# Fitting a nanobody to a Nudix hydrolase surface

The target is a Nudix hydrolase domain-containing protein from Micrococcales: MVILPSDDGTRHAVAGFGPTLENPLGFHRLVGGGVEPGETARDAAIREVHEELGAGLVDVELLGVLENIFELDGEPGHEVVFVHTGRLDPAGAIPPEGGMFVDNGDPMPVEWRPVDDGDVTVPLHPPGASALARRAARRA

The starting binder is a 116-residue nanobody: QVQLVESGGGLVQPRGSLRLSCAASGFFNYFGLMSWYRQAPGKEREMVSTILMVNDETNYSDSVKGRFTISRDNAKNTVYLHMNSLKPEDTAVYYCNAKRHLRNPWGQGTQVTVSS

This is the structural model for those sequences.
């Protein structure tokens, strides 16, 4: 999964997901997906940014590794998440107002979430991603 | 962008019935909460009814309880307000609102007038 800071470092790009039993008002998730056999987590981050956003990812760095233990509509989930950051190429691949993208043929709304998200009522997944987004924004 | 379009307003006699519609042009599957509000001339906009999209849990203001019903049709990306036993004090512009992540879009409103 990838943290993608805005140019001014006050926001980062996130995918929007609709309502679930656990998140009745929906939730945000970092852009990205699974690591496939034979690729590194870094290579998966680059591939997924290309597949989901139609963009390159440059200056890629690993920010941290998070454990994500959750339920989705009553189904248990457990994953280890490698969180990278980087810069989009081209820099304007995500419009300032956000956009509708496509992930595996499914709609994926993308929007700019505040890095300082204490007043945001929808959660960000995985847990701990907000702290990593703050760390990435300071380095920019 | 999400666009919400209300329809179904009009002039109705007291004790009459009316059905309002709120059609979404996109993002319907991402809405967590949909609501009807109304605003009478010289008054503040007030909540009428809400529906929680995950489980259809509904709420109503005291002024409309037992008379109004909120519902939805996912195939049409539409939320309805069924209004029965209408009173002159129900006269207002009715607005649809949706909560979607960081956004809370509003429709343009539809006028409901209950003759005295």
């Amino acid at each position: 999964m990838v943290i993608l800071p805005s140019d001014d470092g006050t926001r980062h790009a996130v995918a929007g997901f609709g309502p679930t039993l656990e998140n009745p008002l929906g939730f945000h998730r970092l852009v990205g997906g699974g690591v496939e056999p034979g690729e590194t987590a870094r290579d998966a981050a680059i591939r997924e940014v290309h597949e989901e956003l139609g963009a390159g990812l440059v200056d890629v760095e690993l920010l941290g590794v998070l454990e994500n233990i959750f339920e989705l509509d009553g189904e248990p989930g457990h994953e280890v998440v490698f969180v990278h950051t980087g810069r989009l190429d081209p820099a304007g691949a995500i419009p300032p107002e956000g956009g509708m993208f496509v992930d595996n043929g499914d709609p994926m709304p993308v929007e700019w979430r505040p890095v300082d998200d204490g007043d945001v009522t929808v959660p960000l997944h995985p847990p701990g991603a907000s702290a990593l987004a703050r760390r990435a924004a300071r380095r920019a | 962008q999400v666009q919400l379009v209300e329809s179904g307003g009009g002039l109705v006699q007291p004790r009459g019935s009316l059905r309002l519609s709120c059609a979404a042009s996109g993002f319907f599957n991402y809405f967590g909460l949909m609501s009807w509000y109304r605003q009478a001339p010289g008054k503040e906009r007030e909540m009428v009814s809400t529906i929680l999209m995950v489980n259809d849990e509904t709420n109503y203001s005291d002024s409309v309880k037992g008379r109004f019903t909120i519902s939805r049709d996912n195939a049409k990306n539409t939320v309805y307000l069924h209004m029965n036993s209408l009173k002159p004090e129900d006269t207002a512009v009715y607005y649809c609102n949706a909560k979607r992540h960081l956004r809370n879009p509003w429709g343009q409103g539809t006028q409901v007038t209950v003759s005295s």

The site combines strands, carrying target residues F17, H28, M100, P109 and E111, with loops carrying P19, P24, L25, E97 and V120. Numbering is sequential along each chain rather than by an antibody scheme.

Every structure and binding change here is a computed prediction, not an observation. Mutations are always the binder's, and each design is compared with the incumbent, the best so far.

## CDR2 and the target's proline loop

Problem: Binder L52 rests on target P24, binder V54 covers the target's P19, T20, L21 and P24, and binder R100 grazes its P109 and E111. Consider L52→I/V54→L/R100→G. Does it raise, lower or preserve predicted binding?

Solution: It lowers it sharply, leaving no reliable pose. Both CDR2 replacements stay hydrophobic, so shape may matter here, but the three mutations cannot be separated.

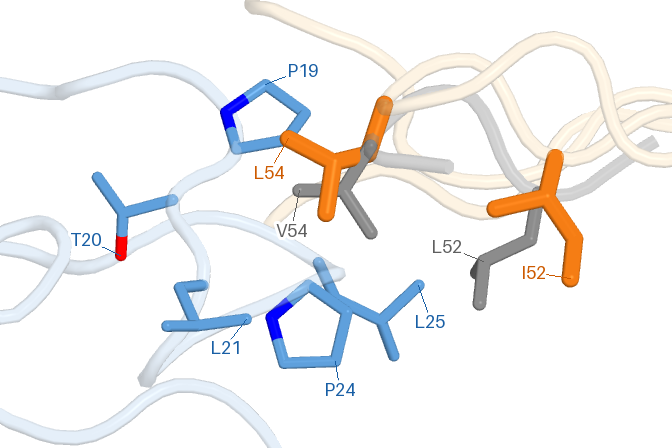
V54→L and L52→I near target P19, L21 and P24, with old side chains gray, new ones orange and target residues blue. Here and below, any dashes link polar atoms that lie close in one sampled model; only those that persist from model to model count as bonds in the text.

Problem: Binder G32 brushes target P19, P24 and L25, while binder D56 has no steady contact. For G32→N/D56→G, which way does predicted binding move?

Solution: Steeply downward, with no convincing placement. A polar asparagine may suit this nonpolar loop poorly, or the new glycine may loosen CDR2.

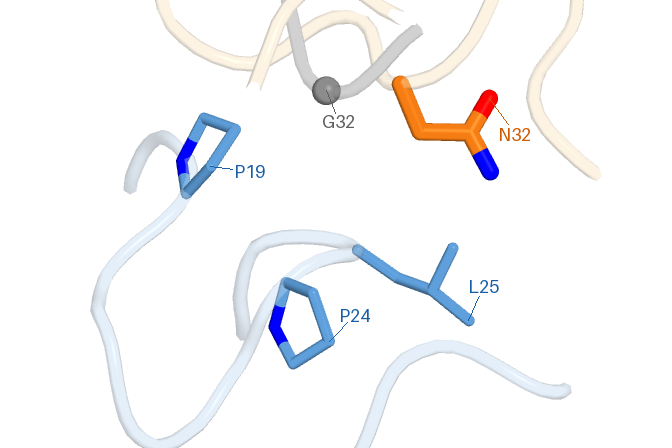
G32→N beside target P19, P24 and L25.

## CDR1 and CDR3 across the strands

Problem: Binder H101 lies against target G16, F17 and H28 and hydrogen-bonds to the F17 backbone. Binder G32 and L52 touch the proline loop. Does G32→V/L52→Y/H101→N tend to improve or spoil modelled binding?

Solution: It spoils it badly, and the model cannot settle on a complex. Two side chains grow while another shrinks, and no contacts reveal which is responsible.

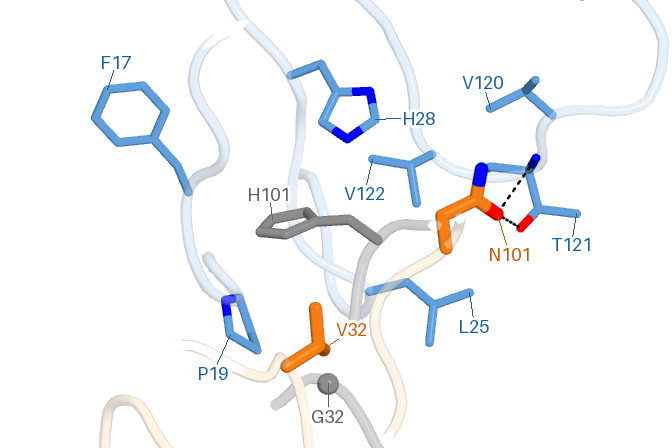
H101→N and G32→V with target F17, P19, L25 and H28.

Problem: Binder Y30 leans on target F17 and P109 and hydrogen-bonds to the target's P107 backbone. Binder H101 shares that F17 contact. After Y30→I/H101→Q, does predicted binding go down?

Solution: Yes, a long way, and the pose becomes uncertain. Both rings touching target F17 are gone, so this patch may want at least one flat partner.

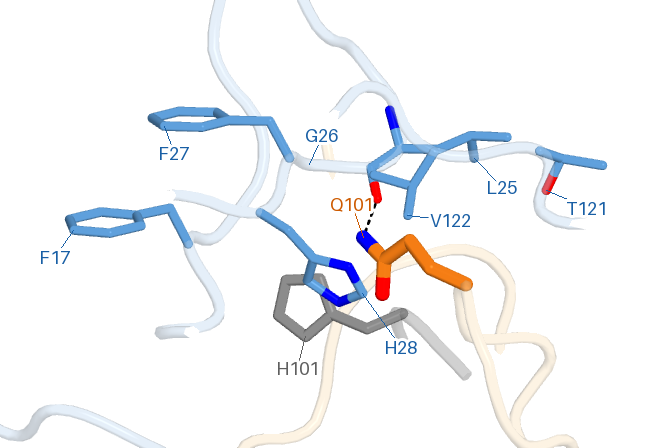
H101→Q near target F17, L25 and H28.

Problem: Binder L33 skims target L25, and binder L102 nestles against the target's H28, E111 and V120. Binder R103 forms a salt bridge with target E111 and a hydrogen bond to the E97 backbone. What would you expect L33→I/L102→V/R103→H to do to binding?

Solution: Probably weaken it greatly, as no dependable pose emerges. Valine may be too short to fill leucine's place, and histidine is unlikely to reproduce arginine's interactions.

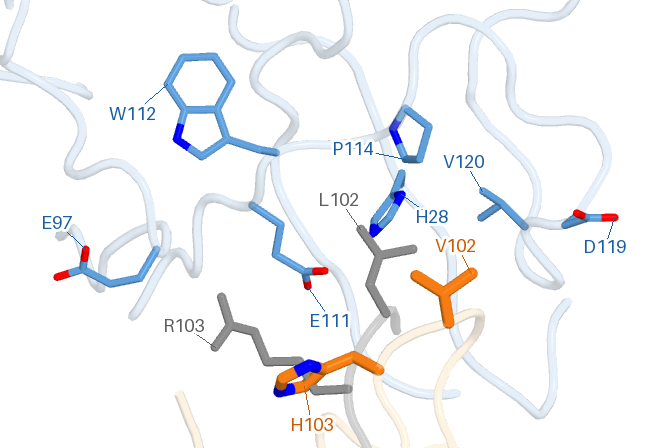
L102→V and R103→H with target H28, E97, E111 and V120.

Problem: Consider G32→Y/H101→Y, which replaces the glycine skirting the proline loop and the histidine against target G16, F17 and H28. Does predicted binding rise, fall or hold?

Solution: It falls heavily, with no trustworthy docking. Two tyrosines may be too much bulk together, which says little about either alone.

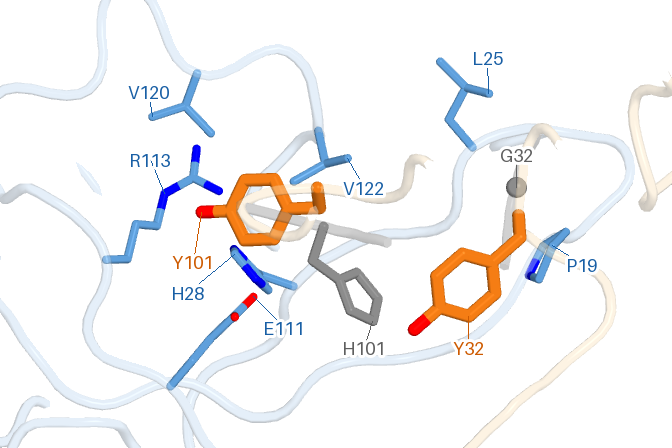
H101→Y and G32→Y, laid onto the earlier design's pose, near target P19, L25 and H28.

Problem: Binder G32 and L33 lightly touch target L25, and binder M34 makes no lasting contact. For G32→H/L33→V/M34→L, what is the direction of any computed change in binding?

Solution: Strongly downward, and the binder's position is unresolved. The slight original contacts don't explain this; three consecutive mutations might reshape CDR1.

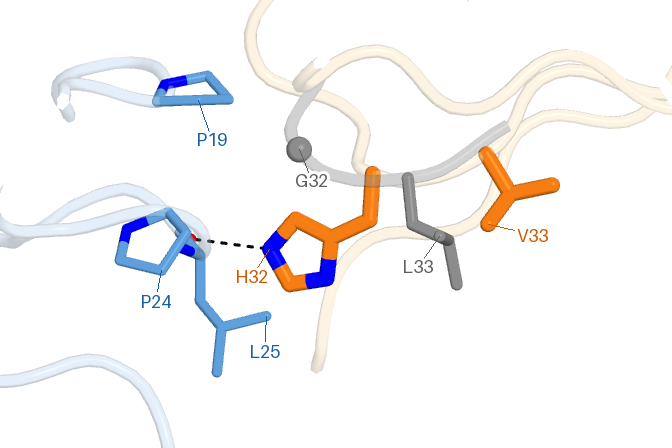
G32→H and L33→V beside target P19, P24 and L25.

Problem: Binder F27 covers target M100 and P109, binder F31 grazes target P19, and binder L102 meets the target's H28, E111 and V120. Does F27→D/F31→S/L102→Y help or harm predicted binding?

Solution: It harms it severely, yielding no credible complex. Aspartate plausibly pays a penalty for shedding water against methionine and proline, and tyrosine may overfill the leucine's space.

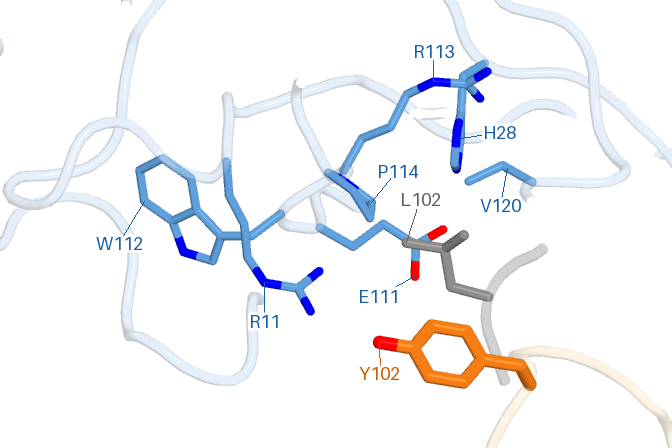
L102→Y, laid onto the earlier design's pose, among target H28, E111 and V120.

## Around the target's E111

Problem: Binder L52 touches target P24, and binder R103 pairs with the target's E111 and E97 backbone. After L52→I/R103→E, does modelled binding drop?

Solution: Yes, drastically, with no firm pose. Glutamate would turn attraction to target E111 into repulsion, though L52→I has now appeared in two setbacks and may contribute.

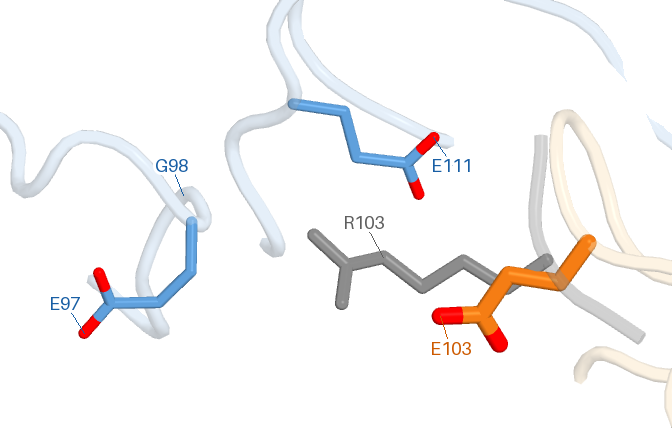
R103→E near target E97 and E111.

Problem: Binder Y30 and H101 both contact target F17, and each hydrogen-bonds to the target's backbone. Binder R100 only brushes target P109 and E111. What would you expect from Y30→F/R100→G/H101→G?

Solution: Stronger predicted binding, and this becomes the incumbent. Binder F30 keeps target F17 and P109 and now rests on P107 without the hydrogen bond, while both glycines make only glancing contacts. Binder L102 gains a backbone hydrogen bond to target E111 and a contact with P114, and binder R103 loses its bond to target E97.

The glycines may let CDR3 settle more snugly against the strand, although no single mutation can take the credit. R100→G was also in the first design, so its partners evidently matter.

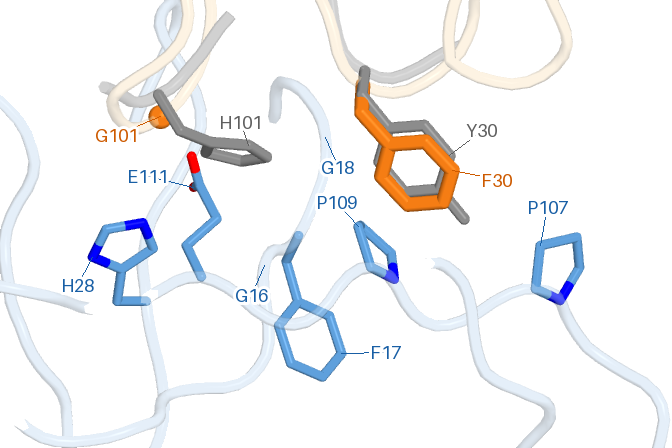
Y30→F and H101→G with target F17, H28, P109 and E111.

Problem: In the new incumbent, binder V54 still spans target P19, T20, L21 and P24, and binder R103 lies along target E111, keeping its salt bridge. Consider V54→H/R103→N. Is predicted binding raised, lowered or preserved?

Solution: Lowered by a wide margin, with no clear binding position. Histidine may be too large or polar for valine's spot, and the salt bridge goes at the same time.

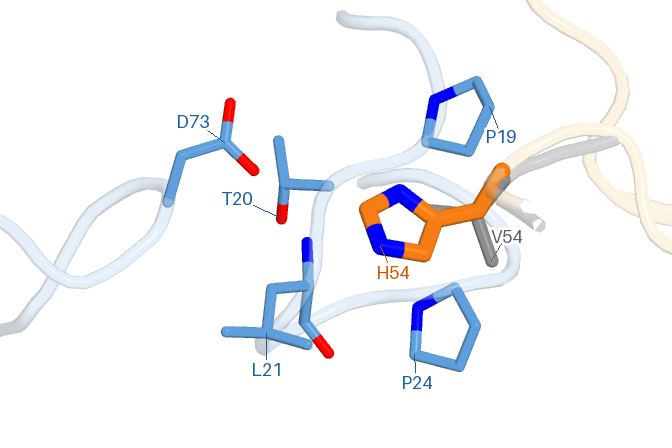
V54→H against target P19, T20, L21 and P24.

Problem: Binder F31 has a faint contact with target P19, and binder R103 pairs with target E111. Which direction does F31→V/R103→I take computed binding?

Solution: Far downward, and the model finds no persuasive arrangement. Isoleucine cannot form the salt bridge, but the lost phenylalanine could also have been supporting CDR1's shape.

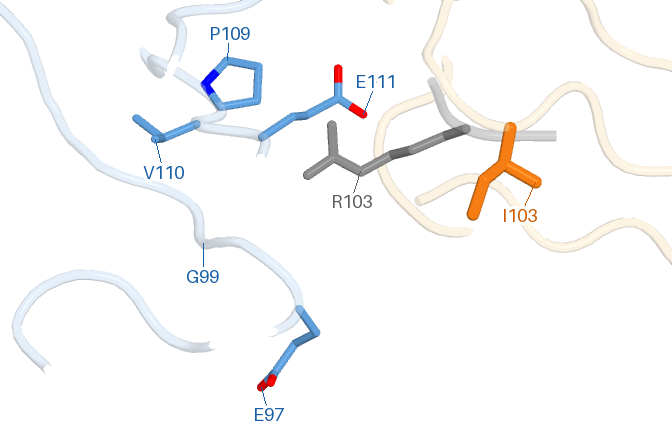
R103→I near target E97, P109 and E111.

Problem: Binder G26 just reaches target M100, and binder G100 skims target L25 and E111. Does G26→A/G100→D tend to improve or spoil predicted binding?

Solution: It spoils it considerably. Binder A26 has no steady contact, and binder D100 puts a negative charge close to target E111. Repulsion is a likely cause, though losing either glycine could also strain a loop.

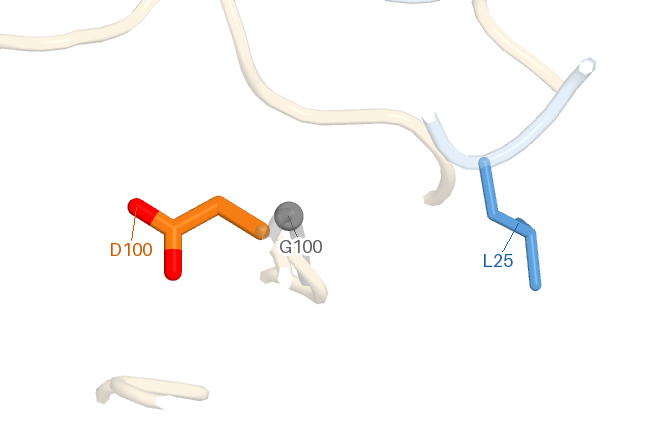
G100→D near target L25.

## Between the proline loop and the strands

Problem: Binder G32 still only brushes target P19, P24 and L25, while binder R103 holds its salt bridge to target E111. After G32→Y/R103→I, does predicted binding go down?

Solution: No, it goes up, giving a new incumbent. Binder Y32 lies against target P19 and L25, while binder I103 merely grazes target E111. Binder F30 trades target P107 for G16 and E111. Binder L52 lets go of target P24, and binder L102 of target P114.

The ring plausibly adds nonpolar contact that glycine could not supply, and the salt bridge proves dispensable here. Both mutations appeared in earlier setbacks. Tyrosine may need the room left by glycines at 100 and 101, while R103→I may need the tyrosine or an intact binder F31.

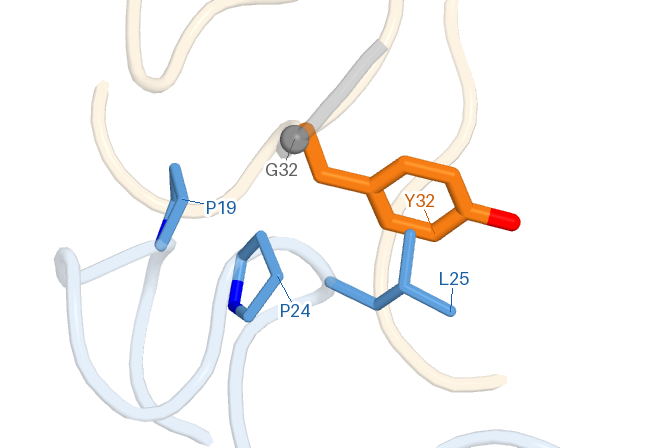
G32→Y beside target P19, P24 and L25.

Problem: Binder F27 sits on target M100 and P109, binder Y32 on target P19 and L25, and binder I103 at the edge of target E111. What would you expect F27→L/Y32→L/I103→V to do?

Solution: Weaken predicted binding markedly, leaving the pose in doubt. All three stay hydrophobic but shrink, suggesting that ring shape or reach matters as well as greasiness.

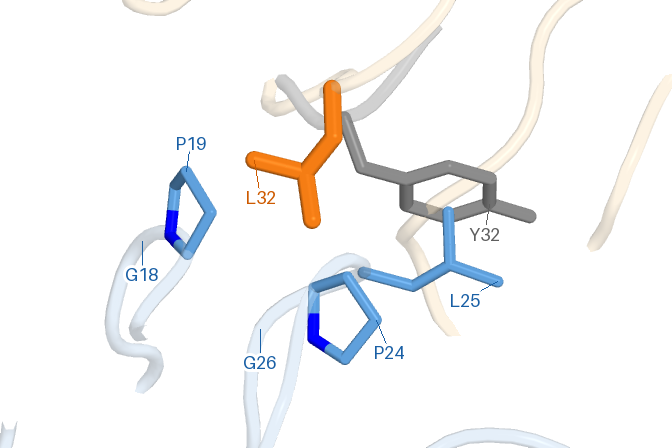
Y32→L near target P19, P24 and L25.

Problem: Binder F31 grazes target P19, and binder Y32 covers target P19 and L25. Binder L102 contacts the target's H28, E111, R113 and V120, with a backbone hydrogen bond to E111. Consider F31→L/Y32→N/L102→N. Does modelled binding rise, fall or hold?

Solution: It falls steeply, with no reliable complex. The asparagines put polar amides where a ring and a leucine were nestled, probably sacrificing both sets of contacts.

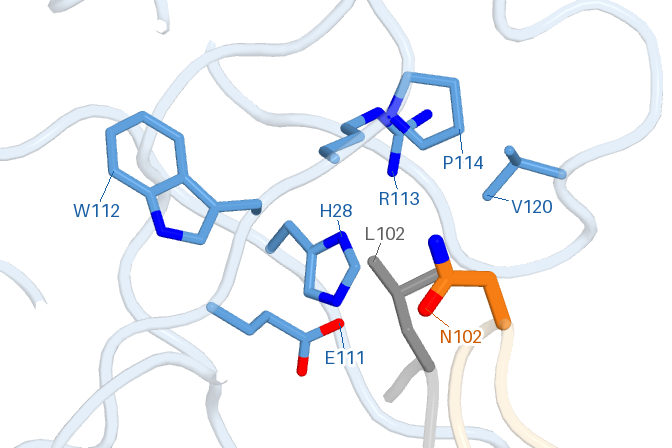
L102→N among target H28, E111, R113 and V120.

## What the target wants

The best design carries Y30→F/G32→Y/R100→G/H101→G/R103→I: QVQLVESGGGLVQPRGSLRLSCAASGFFNFFYLMSWYRQAPGKEREMVSTILMVNDETNYSDSVKGRFTISRDNAKNTVYLHMNSLKPEDTAVYYCNAKGGLINPWGQGTQVTVSS

Its predicted binding is far better than the start's, although the modelled interface is only moderately certain.

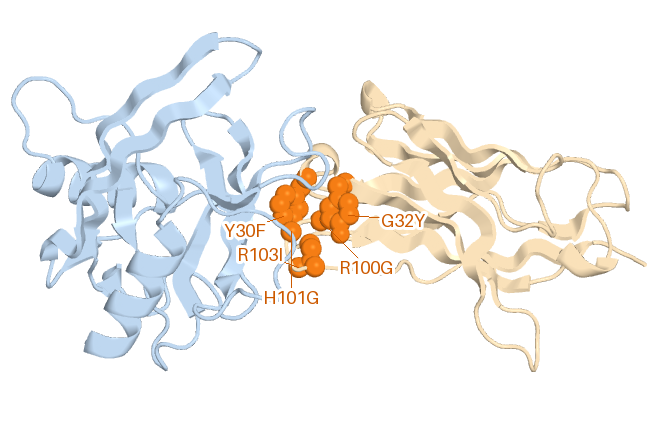
The whole final complex, with the target pale blue, the binder pale orange and side chains that differ from the start as orange spheres.

The predictions favor three aromatic rings in CDR1: binder F27 on target M100 and P109, binder F30 on target G16, F17, P109 and E111, and binder Y32 on target P19 and L25. In CDR2, they favor a compact valine at 54 against the proline loop. In CDR3, they favor glycines at 100 and 101 followed by L102, whose side chain sits by target H28, R113 and V120 while its backbone bonds to target E111. Position 103 can give up its salt bridge, at least alongside binder Y32.

The predictions argue against acidic residues near target E111, smaller or polar replacements for those rings, and changes to binder F31, V54 or L102. Because every design combined mutations, these preferences are best read as a set that works together in the model.